Interviewer: Which surface of the target does the binder cover?

Designer: The antibody Fv lies across the strands and a neighbouring helix of a PepSY domain-containing protein from Pseudomonas, where hydrophobic and charged side chains mingle. All structures and binding effects here come from computation rather than measurement.

Interviewer: The target sequence is: MIEVKDAVKVAKAAANDFLGQEMALNDLMLEEVELDPDNNTWAITLGFNVPNPNKLQRIGAALSGEIFSRKYKTFIIDAQTGEFRSMKIREI

The starting binder is: VH: EVQLQESGPGLVKPSQSLSLTCTVTGYSITSGNNLNWLRQLPGNKLEWMGYINGDGRTKYNPSLKRRISITRDTSKNQFFLQLNSVTTEDTATYYCARGGQDPITGYDYWGQGTSVTVSS VL: DIQMTQTTSSLSASLGDRVTISCRASQDIYKLLNWYQQKPDGTVKLLIYYADDLESGVPSRFSGSGSGTDYSLTISNLDQDDIATYFCQQALRRPFTFGGGTKLEIK

Predicted structure:
């Protein structure tokens, strides 16, 4: 099976491929990993900062230090092949 | 330079709540690292209690059930532990710690620890 | 929960020695294993993450190894400053759990 460190690299590449084309992904970091043994997949949860979408509140947020919001996405990686399978909105 | 420091009362009576503050300098608590509370019980028993992440969501050790709450004040760059309904079994040294950097988690910065005794 | 076992609770060695501290997980943890040093004053420092990666600022005489369920920390050329308790910790699944510690004393 692939090492979990390699699964994290694949997830980061996928994050840049699917999200980085439309926005700069700042502070892209691993939050958690999880093995799904039934599906033989790594679930890699990455966090990253995006600009606050409300422009009027970005001015106020800069004064308060809230010009970015932090988002999380979970990337499903095949544990045997290392193939990126899907990106999911993080479980609430 | 990242620094974490625990503060709070060193003595708490049974059935009351334990409240601790972790003050963070050199690092914004809204950044990407998870911010953790841990404790060391008698007999070298280190226990992860829970974390708060960069968007303010929490995960807790199931052994602490509904007794634990982790919150934060981003304007003061502080995060907090509350442990309700304490008993003498909650006597421990309490630590706050930053979750590890990529690629894999580890606690790369720790506070110095604060001793808490639960006693009548 | 994943149980972490350090069967050696204390260890005595001489300056300049090489020692190995063992840690066993109750299941495969896929190298998601960290090592910490706790000094006698209670301060804690990350030494090794991901089984064998050395944390920045940690002397290279510390090294980690292992895979699956069996992991070890090796300390070469023991120094007075190495008097501490060493803990392993799994990072695969919440709740994240620690071994019971191995106390190192220098003769």
């Amino acid at each position: 099976m692939i090492e979990v460190k390699d699964a994290v690299k694949v997830a980061k590449a996928a994050a840049n491929d699917f999200l980085g084309q439309e926005m700069a992904l700042n502070d892209l970091m691993l939050e958690e990993v999880e093995l799904d043994p039934d599906n033989n997949t790594w679930a890699i949860t990455l966090g990253f900062n995006v600009p606050n979408p409300n422009k009027l509140q970005r001015i106020g947020a800069a004064l308060s230090g809230e010009i970015f919001s932090r988002k999380y996405k979970t990337f499903i990686i095949d544990a045997q092949t290392g193939e990126f399978r899907s990106m999911k909105i993080r479980e609430i | 330079e990242v620094q974490l420091q625990e503060s709070g009362p060193g003595l708490v009576k049974p059935s009351q709540s334990l409240s601790l503050t972790c003050t963070v300098t050199g690092y914004s608590i809204t950044s990407g690292n998870n911010l953790n509370w841990l404790r060391q019980l008698p007999g070298n028993k280190l226990e992860w209690m829970g974390y708060i992440n960069g968007d303010g969501r929490t995960k807790y050790n199931p052994s602490l059930k509904r007794r634990i709450s982790i919150t934060r004040d981003t304007s003061k760059n502080q995060f907090f532990l509350q442990l309700n309904s304490v008993t003498t079994e909650d006597t421990a040294t309490y630590y706050c710690a930053r979750g590890g950097q990529d690629p894999i988690t580890g606690y790369d910065y720790w506070g110095q620890g604060t001793s808490v005794t639960v006693s009548s | 929960d994943i149980q972490m076992t350090q069967t050696t609770s204390s260890l005595s060695a001489s300056l300049g020695d090489r020692v190995t501290i063992s840690c066993r997980a109750s299941q495969d943890i896929y190298k998601l294993l960290n090592w910490y040093q706790q000094k006698p004053d209670g301060t804690v420092k990350l030494l090794i993450y991901y089984a064998d990666d050395l944390e920045s600022g940690v002397p290279s005489r510390f090294s980690g190894s292992g895979s699956g369920t069996d992991y070890s920390l090796t300390i070469s050329n023991l120094d007075q400053d190495d008097i501490a308790t060493y803990f392993c910790q799994q990072a695969l699944r919440r709740p994240f759990t620690f071994g019971g510690g191995t106390k190192l004393e220098i003769k």

Numbering runs sequentially along each chain. Binder residues are marked HC (heavy chain) or LC (light chain), and unmarked residues are the target's. The baseline is the best design so far. What does HC Y51N + HC D102Y do?

Designer: HC Tyr51 packs against Glu32 and hydrogen-bonds to it. HC Asp102 pairs with Lys12, touches Met29 and bonds to the Leu30 backbone. The mutant underperforms in silico, so the baseline stays. No reliable pose emerges, though removing polar anchors from two loops is a plausible cause.

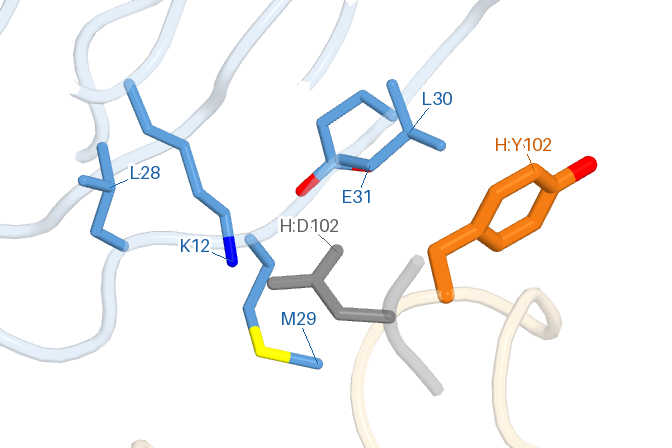
HC D102Y is shown near Lys12, Met29 and Leu30, with the old side chain gray, the new one orange and target residues blue. These views use one predicted model apiece and draw its polar contacts as dashes; the text follows the consensus of the predictions, so the two can differ.

Interviewer: And HC Y51F + LC Y30K?

Designer: The first removes the hydroxyl that bonds to Glu32, and the second replaces a ring resting on Leu35 and Trp42. Computed binding goes down sharply, and the pose is uncertain. Lysine may suit that hydrophobic patch poorly, but the two effects cannot be separated.

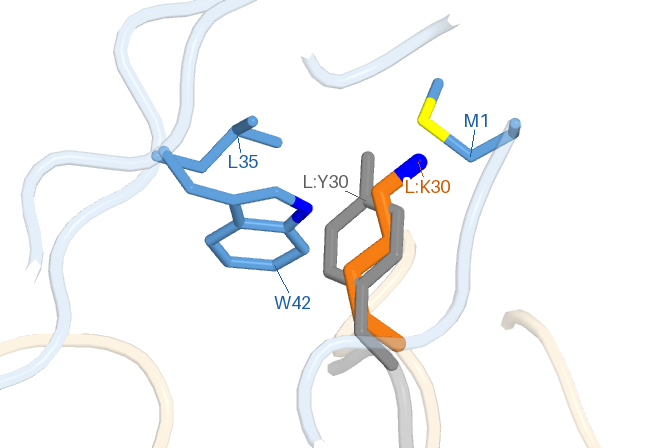
LC Y30K is shown with Met1, Leu35 and Trp42.

Interviewer: What about HC T105L + LC F96Y?

Designer: HC Thr105 has no lasting contact, and LC Phe96 only grazes Glu32. The pair is predicted to stabilize the complex and becomes the baseline. LC Tyr96 hydrogen-bonds to Glu32, HC Leu105 still has no regular partner, and HC Asn33 and HC Gln101 now lean on Met29. The hydroxyl offered to a carboxylate is a likely contributor, although neither substitution is tested alone.

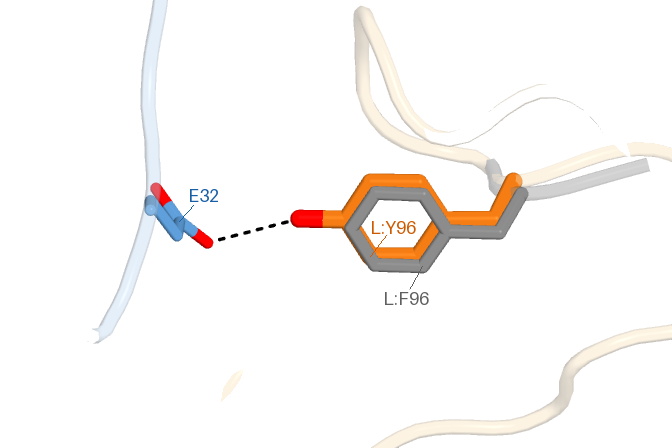
LC F96Y is shown beside Glu32.

Interviewer: How does HC R57K + HC I104L + LC Y30M + LC L32K fare?

Designer: HC Arg57 brushes Glu91 and Ile92, and HC Ile104 sits on Leu30 and Val33. LC Tyr30 covers Met1, Leu35 and Trp42, while LC Leu32 contacts Val4, Val33 and Trp42. This mutant scores far below the baseline, with no dependable pose. One suspect is LC Lys32, a charge placed among hydrophobic groups.

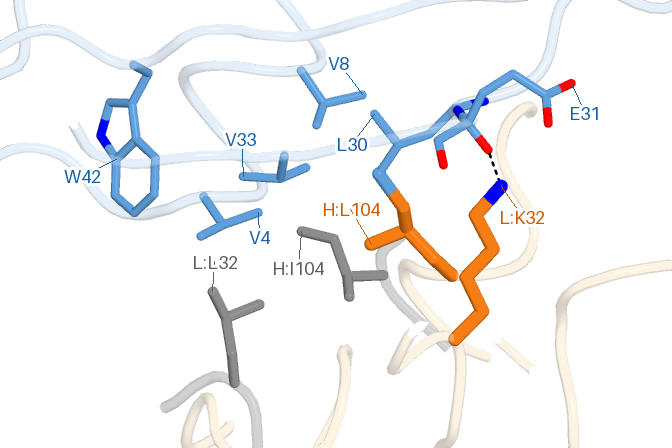
HC I104L + LC L32K is shown with Val4, Leu30, Val33 and Trp42.

Interviewer: What happens with HC Q101G + LC A91V?

Designer: HC Gln101 rests on Met29, and LC Ala91 just reaches Val33. Computed binding goes up, and both substitutions are carried forward. HC Gly101 forms a backbone-to-backbone hydrogen bond with Leu30, while LC Val91 remains peripheral. HC Asn33 loses its packing on Met29, but HC Leu105 now settles on Leu30 and Glu32. Glycine may let CDR-H3 approach the strand more closely.

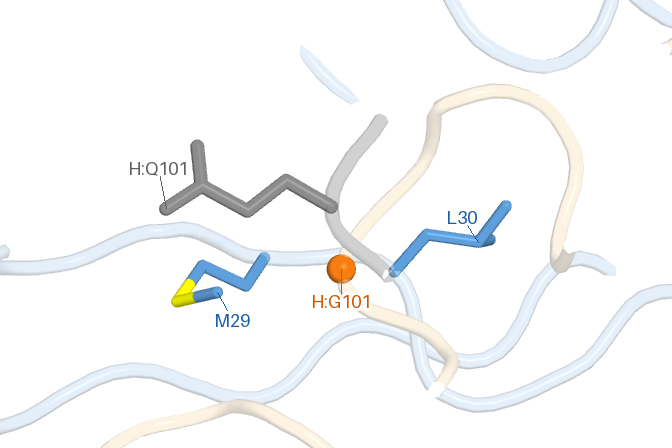
HC Q101G is shown with Met29 and Leu30.

Interviewer: Take HC N53L + HC D55V + LC L32I + LC R94N.

Designer: HC Asn53 bonds to Glu31, HC Asp55 pairs with Arg90, and both touch Tyr72. LC Leu32 lies on Val4, Val33 and Trp42, and LC Arg94 forms a salt bridge with Glu32. The combination is predicted to be deleterious and is dropped. The pose changes: HC Leu53 meets Asp27 and Met29, and HC Val55 meets Asn26, Asp27, Asn49 and Phe68. LC Ile32 makes only faint contact, and LC Asn94 nothing steady. The lost polar pairings probably helped position the binder.

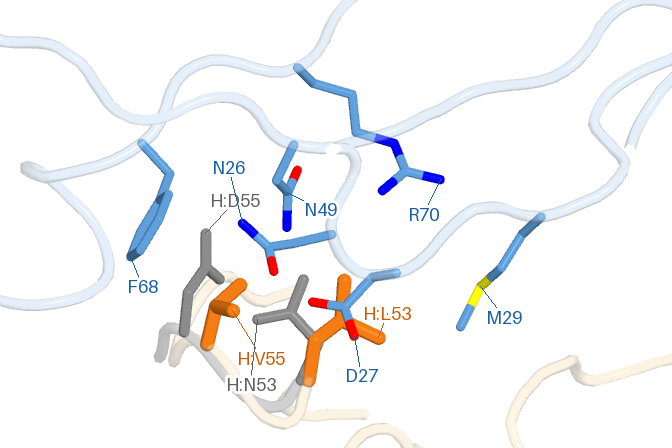
HC N53L + HC D55V is shown near Asp27, Met29, Asn49 and Phe68, with the old binder laid onto the new pose.

Interviewer: And HC Y51R + LC Y30H?

Designer: These tyrosines engage Glu32 and the Met1, Leu35 and Trp42 patch, respectively. The pair is predicted to be neutral, leaving the baseline unchanged. LC His30 covers the same patch. HC Arg51 makes a salt bridge with Glu31 but lies near the like-charged Arg90, and LC Arg94 loses its packing on Glu32. Gains and losses may cancel.

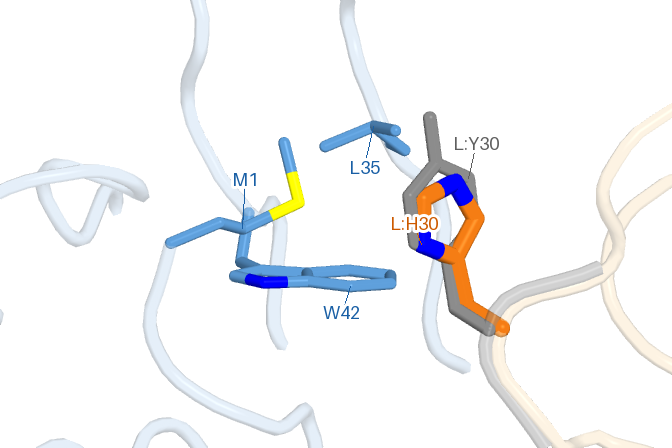
LC Y30H is shown against Met1, Leu35 and Trp42.

Interviewer: What comes of HC G101Q + HC L105T?

Designer: Both restore starting residues, replacing the glycine bonded to Leu30 and the leucine on Leu30 and Glu32. The mutant is predicted to destabilize the complex greatly. HC Gln101 hardly reaches Met29, and HC Thr105 makes no stable contact. HC Asn34 loses its bond to the Glu31 backbone, and packing by LC Leu32 on Val33 and LC Arg94 on Glu32 goes too. Together, the glycine and leucine seem to seat the binder along this strand.

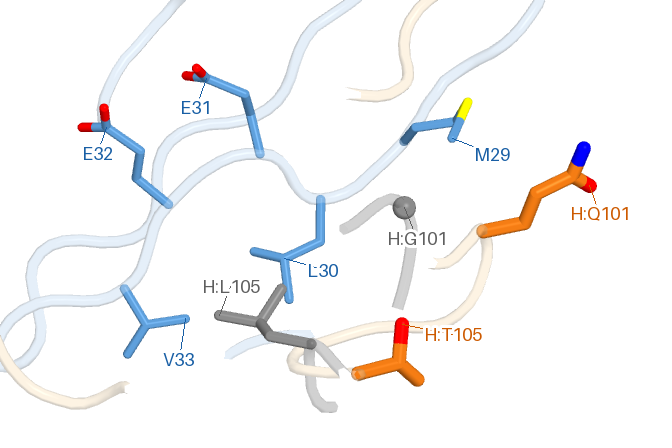
HC G101Q + HC L105T is shown along the strand from Met29 to Val33.

Interviewer: What about HC L105I + LC Y50D?

Designer: HC Leu105 lies on Leu30 and Glu32, while LC Tyr50 bonds to Glu3 and packs against Val4 and Lys5. It underperforms badly in silico. HC Ile105 only skims Val33, and LC Asp50 only skims Lys5. HC Tyr51 gains a bond to Glu31, but HC Arg57 and LC Arg94 lose packing. Isoleucine branches nearer the backbone and may fit less well, while aspartate gives up the ring and could repel Glu3.

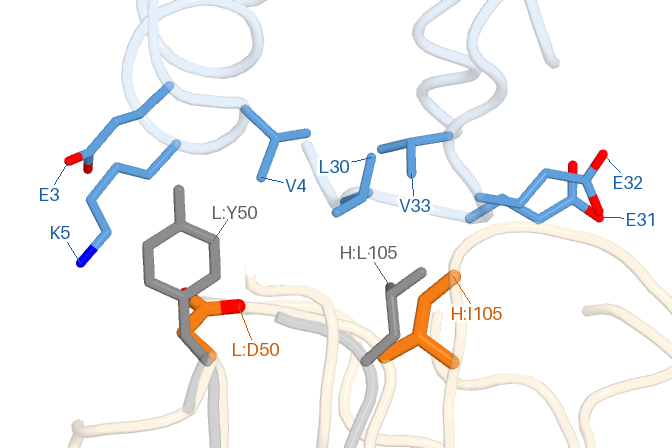
HC L105I + LC Y50D is shown with Glu3 to Lys5 and Leu30 to Val33.

Interviewer: How about HC Y51R + HC D55N + LC Y30H + LC D52S?

Designer: The tyrosines contact Glu32 and the Trp42 patch as before. HC Asp55 touches Tyr72 and pairs with Arg90, and LC Asp52 has no consistent partner. This mutant outperforms the baseline in silico and replaces it. HC Arg51 pairs with Glu31, HC Asn55 stays on Tyr72, LC His30 keeps its patch, and LC Ser52 remains unengaged. LC Lys31 gains a salt bridge with Glu3, though HC Arg57 and LC Arg94 lose packing on Arg90 and Glu32.

Since HC Y51R + LC Y30H alone is predicted to be neutral, the gain in this setting points to replacing one or both aspartates. Less negative charge may suit a face bearing Glu3, Glu31 and Glu32.

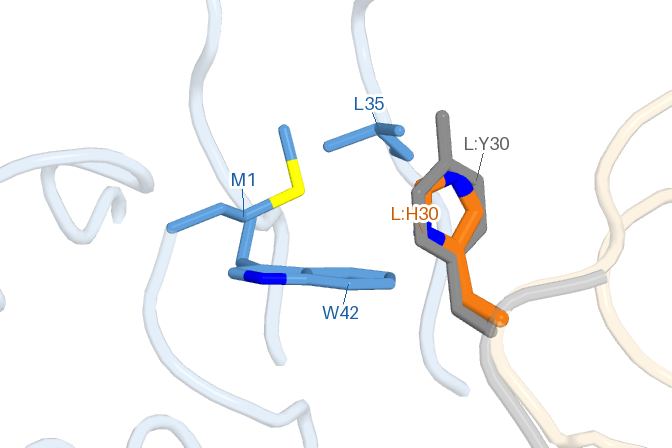
LC Y30H is shown with Met1, Leu35 and Trp42.

Interviewer: And HC L105F + LC Y96L?

Designer: HC Leu105 now spans Leu30, Glu32 and Val33, and LC Tyr96 bonds to Glu32. Computed binding goes down. HC Phe105 keeps those contacts and adds Glu31, and HC Asp102 regains its salt bridge with Lys12. However, LC Leu96 has no steady partner, HC Asn34 loses the Glu31 backbone, and LC Leu32 leaves Trp42. Extra bulk apparently fails to repay the lost hydrogen bonds.

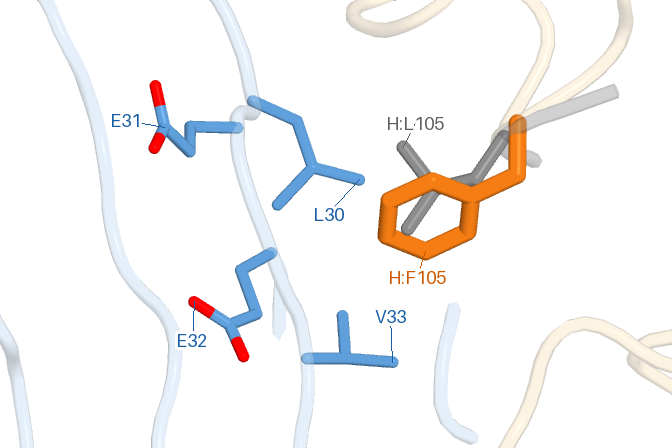
HC L105F is shown with Leu30, Glu31, Glu32 and Val33.

Interviewer: What does HC R57G + HC G101Q + LC H30F + LC Y96A do?

Designer: HC Arg57 rests on Ile92, HC Gly101 bonds to Leu30, LC His30 covers the Trp42 patch, and LC Tyr96 bonds to Glu32. The mutant is predicted to be strongly deleterious. LC Phe30 preserves the packing, but HC Gly57 scarcely reaches Ile92, HC Gln101 trades the backbone bond for contact with Met29, and LC Ala96 is disengaged. Despite some new contacts elsewhere, HC Asn34, HC Leu105 and LC Leu32 each lose a hold on the strand, which likely explains much of the drop.

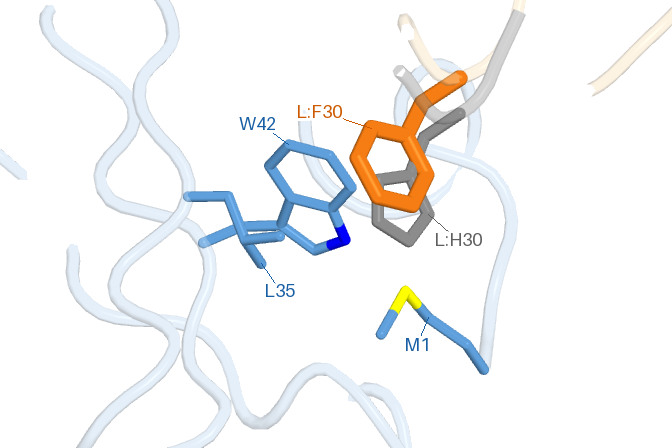
LC H30F is shown with Met1, Leu35 and Trp42.

Interviewer: Consider HC N33L + HC N53F + HC N55W + LC D53E.

Designer: HC Asn33 grazes Met29, HC Asn53 bonds to Glu31, and both HC Asn53 and HC Asn55 touch Tyr72. LC Asp53 pairs with Lys5. The result scores far below the baseline. LC Glu53 keeps its salt bridge, but HC Leu33 has no firm contact, HC Phe53 just brushes Glu31, and HC Trp55 lies on Asn49 and Arg70. HC Asn34 and HC Arg51 lose Glu31, and HC Gly54 loses its bond to Tyr72. The large rings probably disrupt this polar network.

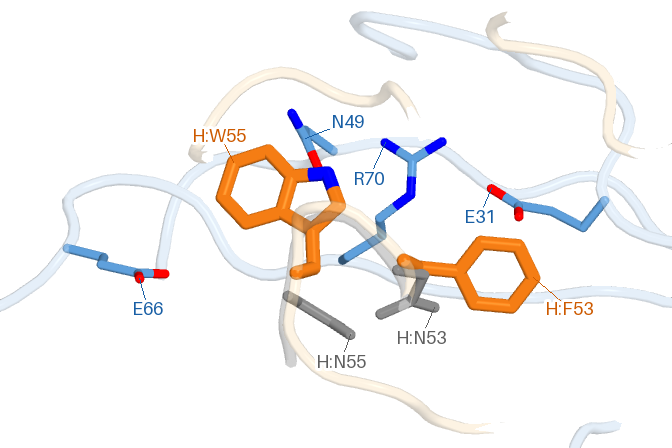
HC N53F + HC N55W is shown near Glu31, Asn49 and Arg70, with the old binder laid onto the new pose.

Interviewer: And HC R57S + HC I104L?

Designer: HC Arg57 contacts Ile92, and HC Ile104 now packs against Lys5. Computed binding holds about level, so the baseline stands. HC Ser57 lets go of Ile92, while HC Leu104 stays on Lys5. HC Asp102 pairs with Lys12, and HC Leu105 slips off Glu32. The Ile92 contact appears dispensable.

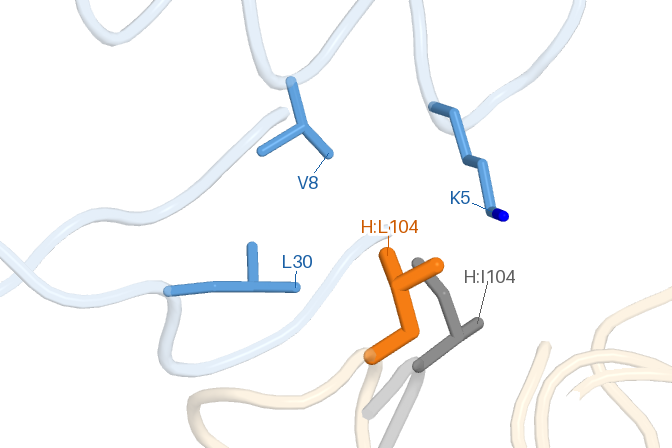
HC I104L is shown with Lys5, Val8 and Leu30.

Interviewer: What about HC I104L + LC L32V?

Designer: HC Ile104 touches Lys5, and LC Leu32 sits on Val4, Val33 and Trp42. The pair is predicted to be neutral and is not kept. HC Leu104 reaches Lys5 and Leu30, the shorter LC Val32 only grazes Val4 and Val33, and HC Leu105 again leaves Glu32. The contacts do not clearly explain why thinner packing costs so little.

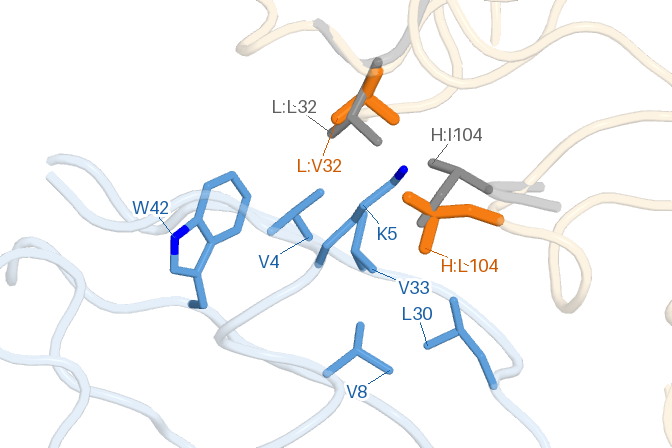
HC I104L + LC L32V is shown with Val4, Lys5, Leu30, Val33 and Trp42.

Interviewer: Which design is best overall?

Designer: It carries HC Y51R + HC D55N + HC Q101G + HC T105L + LC Y30H + LC D52S + LC A91V + LC F96Y. It far outperforms the start in silico, with moderate confidence in the predicted interface.

Its sequence is: VH: EVQLQESGPGLVKPSQSLSLTCTVTGYSITSGNNLNWLRQLPGNKLEWMGRINGNGRTKYNPSLKRRISITRDTSKNQFFLQLNSVTTEDTATYYCARGGGDPILGYDYWGQGTSVTVSS VL: DIQMTQTTSSLSASLGDRVTISCRASQDIHKLLNWYQQKPDGTVKLLIYYASDLESGVPSRFSGSGSGTDYSLTISNLDQDDIATYFCQQVLRRPYTFGGGTKLEIK

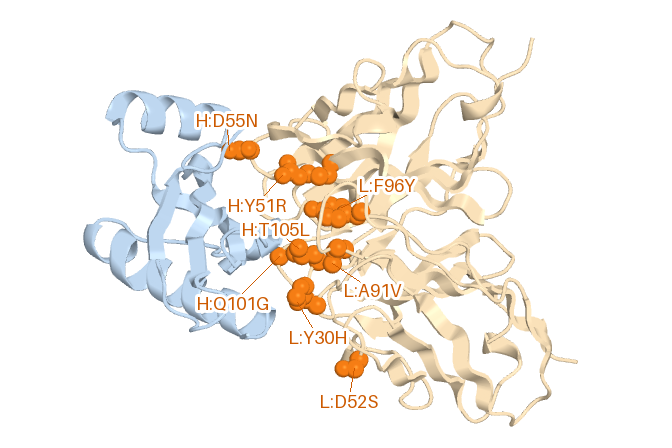
The final complex is shown with the target pale blue, the binder pale orange and the side chains that differ from the start as orange spheres.

Interviewer: So what does this target want from a binder?

Designer: The predictions favor a close fit along the strand from Leu30 to Val33, with HC Gly101 bonding to the backbone and HC Leu105 packing alongside. They favor hydrogen-bond donors and positive charges for its glutamates: HC Asn34, HC Arg51 and HC Asn53 at Glu31, and LC Arg94 and LC Tyr96 at Glu32. Small residues such as HC Gly54 and HC Asn55 suit Tyr72.

Around Trp42, they favor a ring at LC position 30 and aliphatic side chains at LC positions 32 and 92. Near the helix, LC Tyr50 covers Val4 and Lys5, LC Lys31 pairs with Glu3, and LC Asp53 pairs with Lys5. HC positions 57 and 104 look more tolerant.

They disfavor lysine on the Trp42 patch, hydrophobic replacements at HC positions 53 and 55, a return to glutamine at HC position 101, and loss of either LC Tyr50 or LC Tyr96. Each warning is an inference from mutants carrying several substitutions.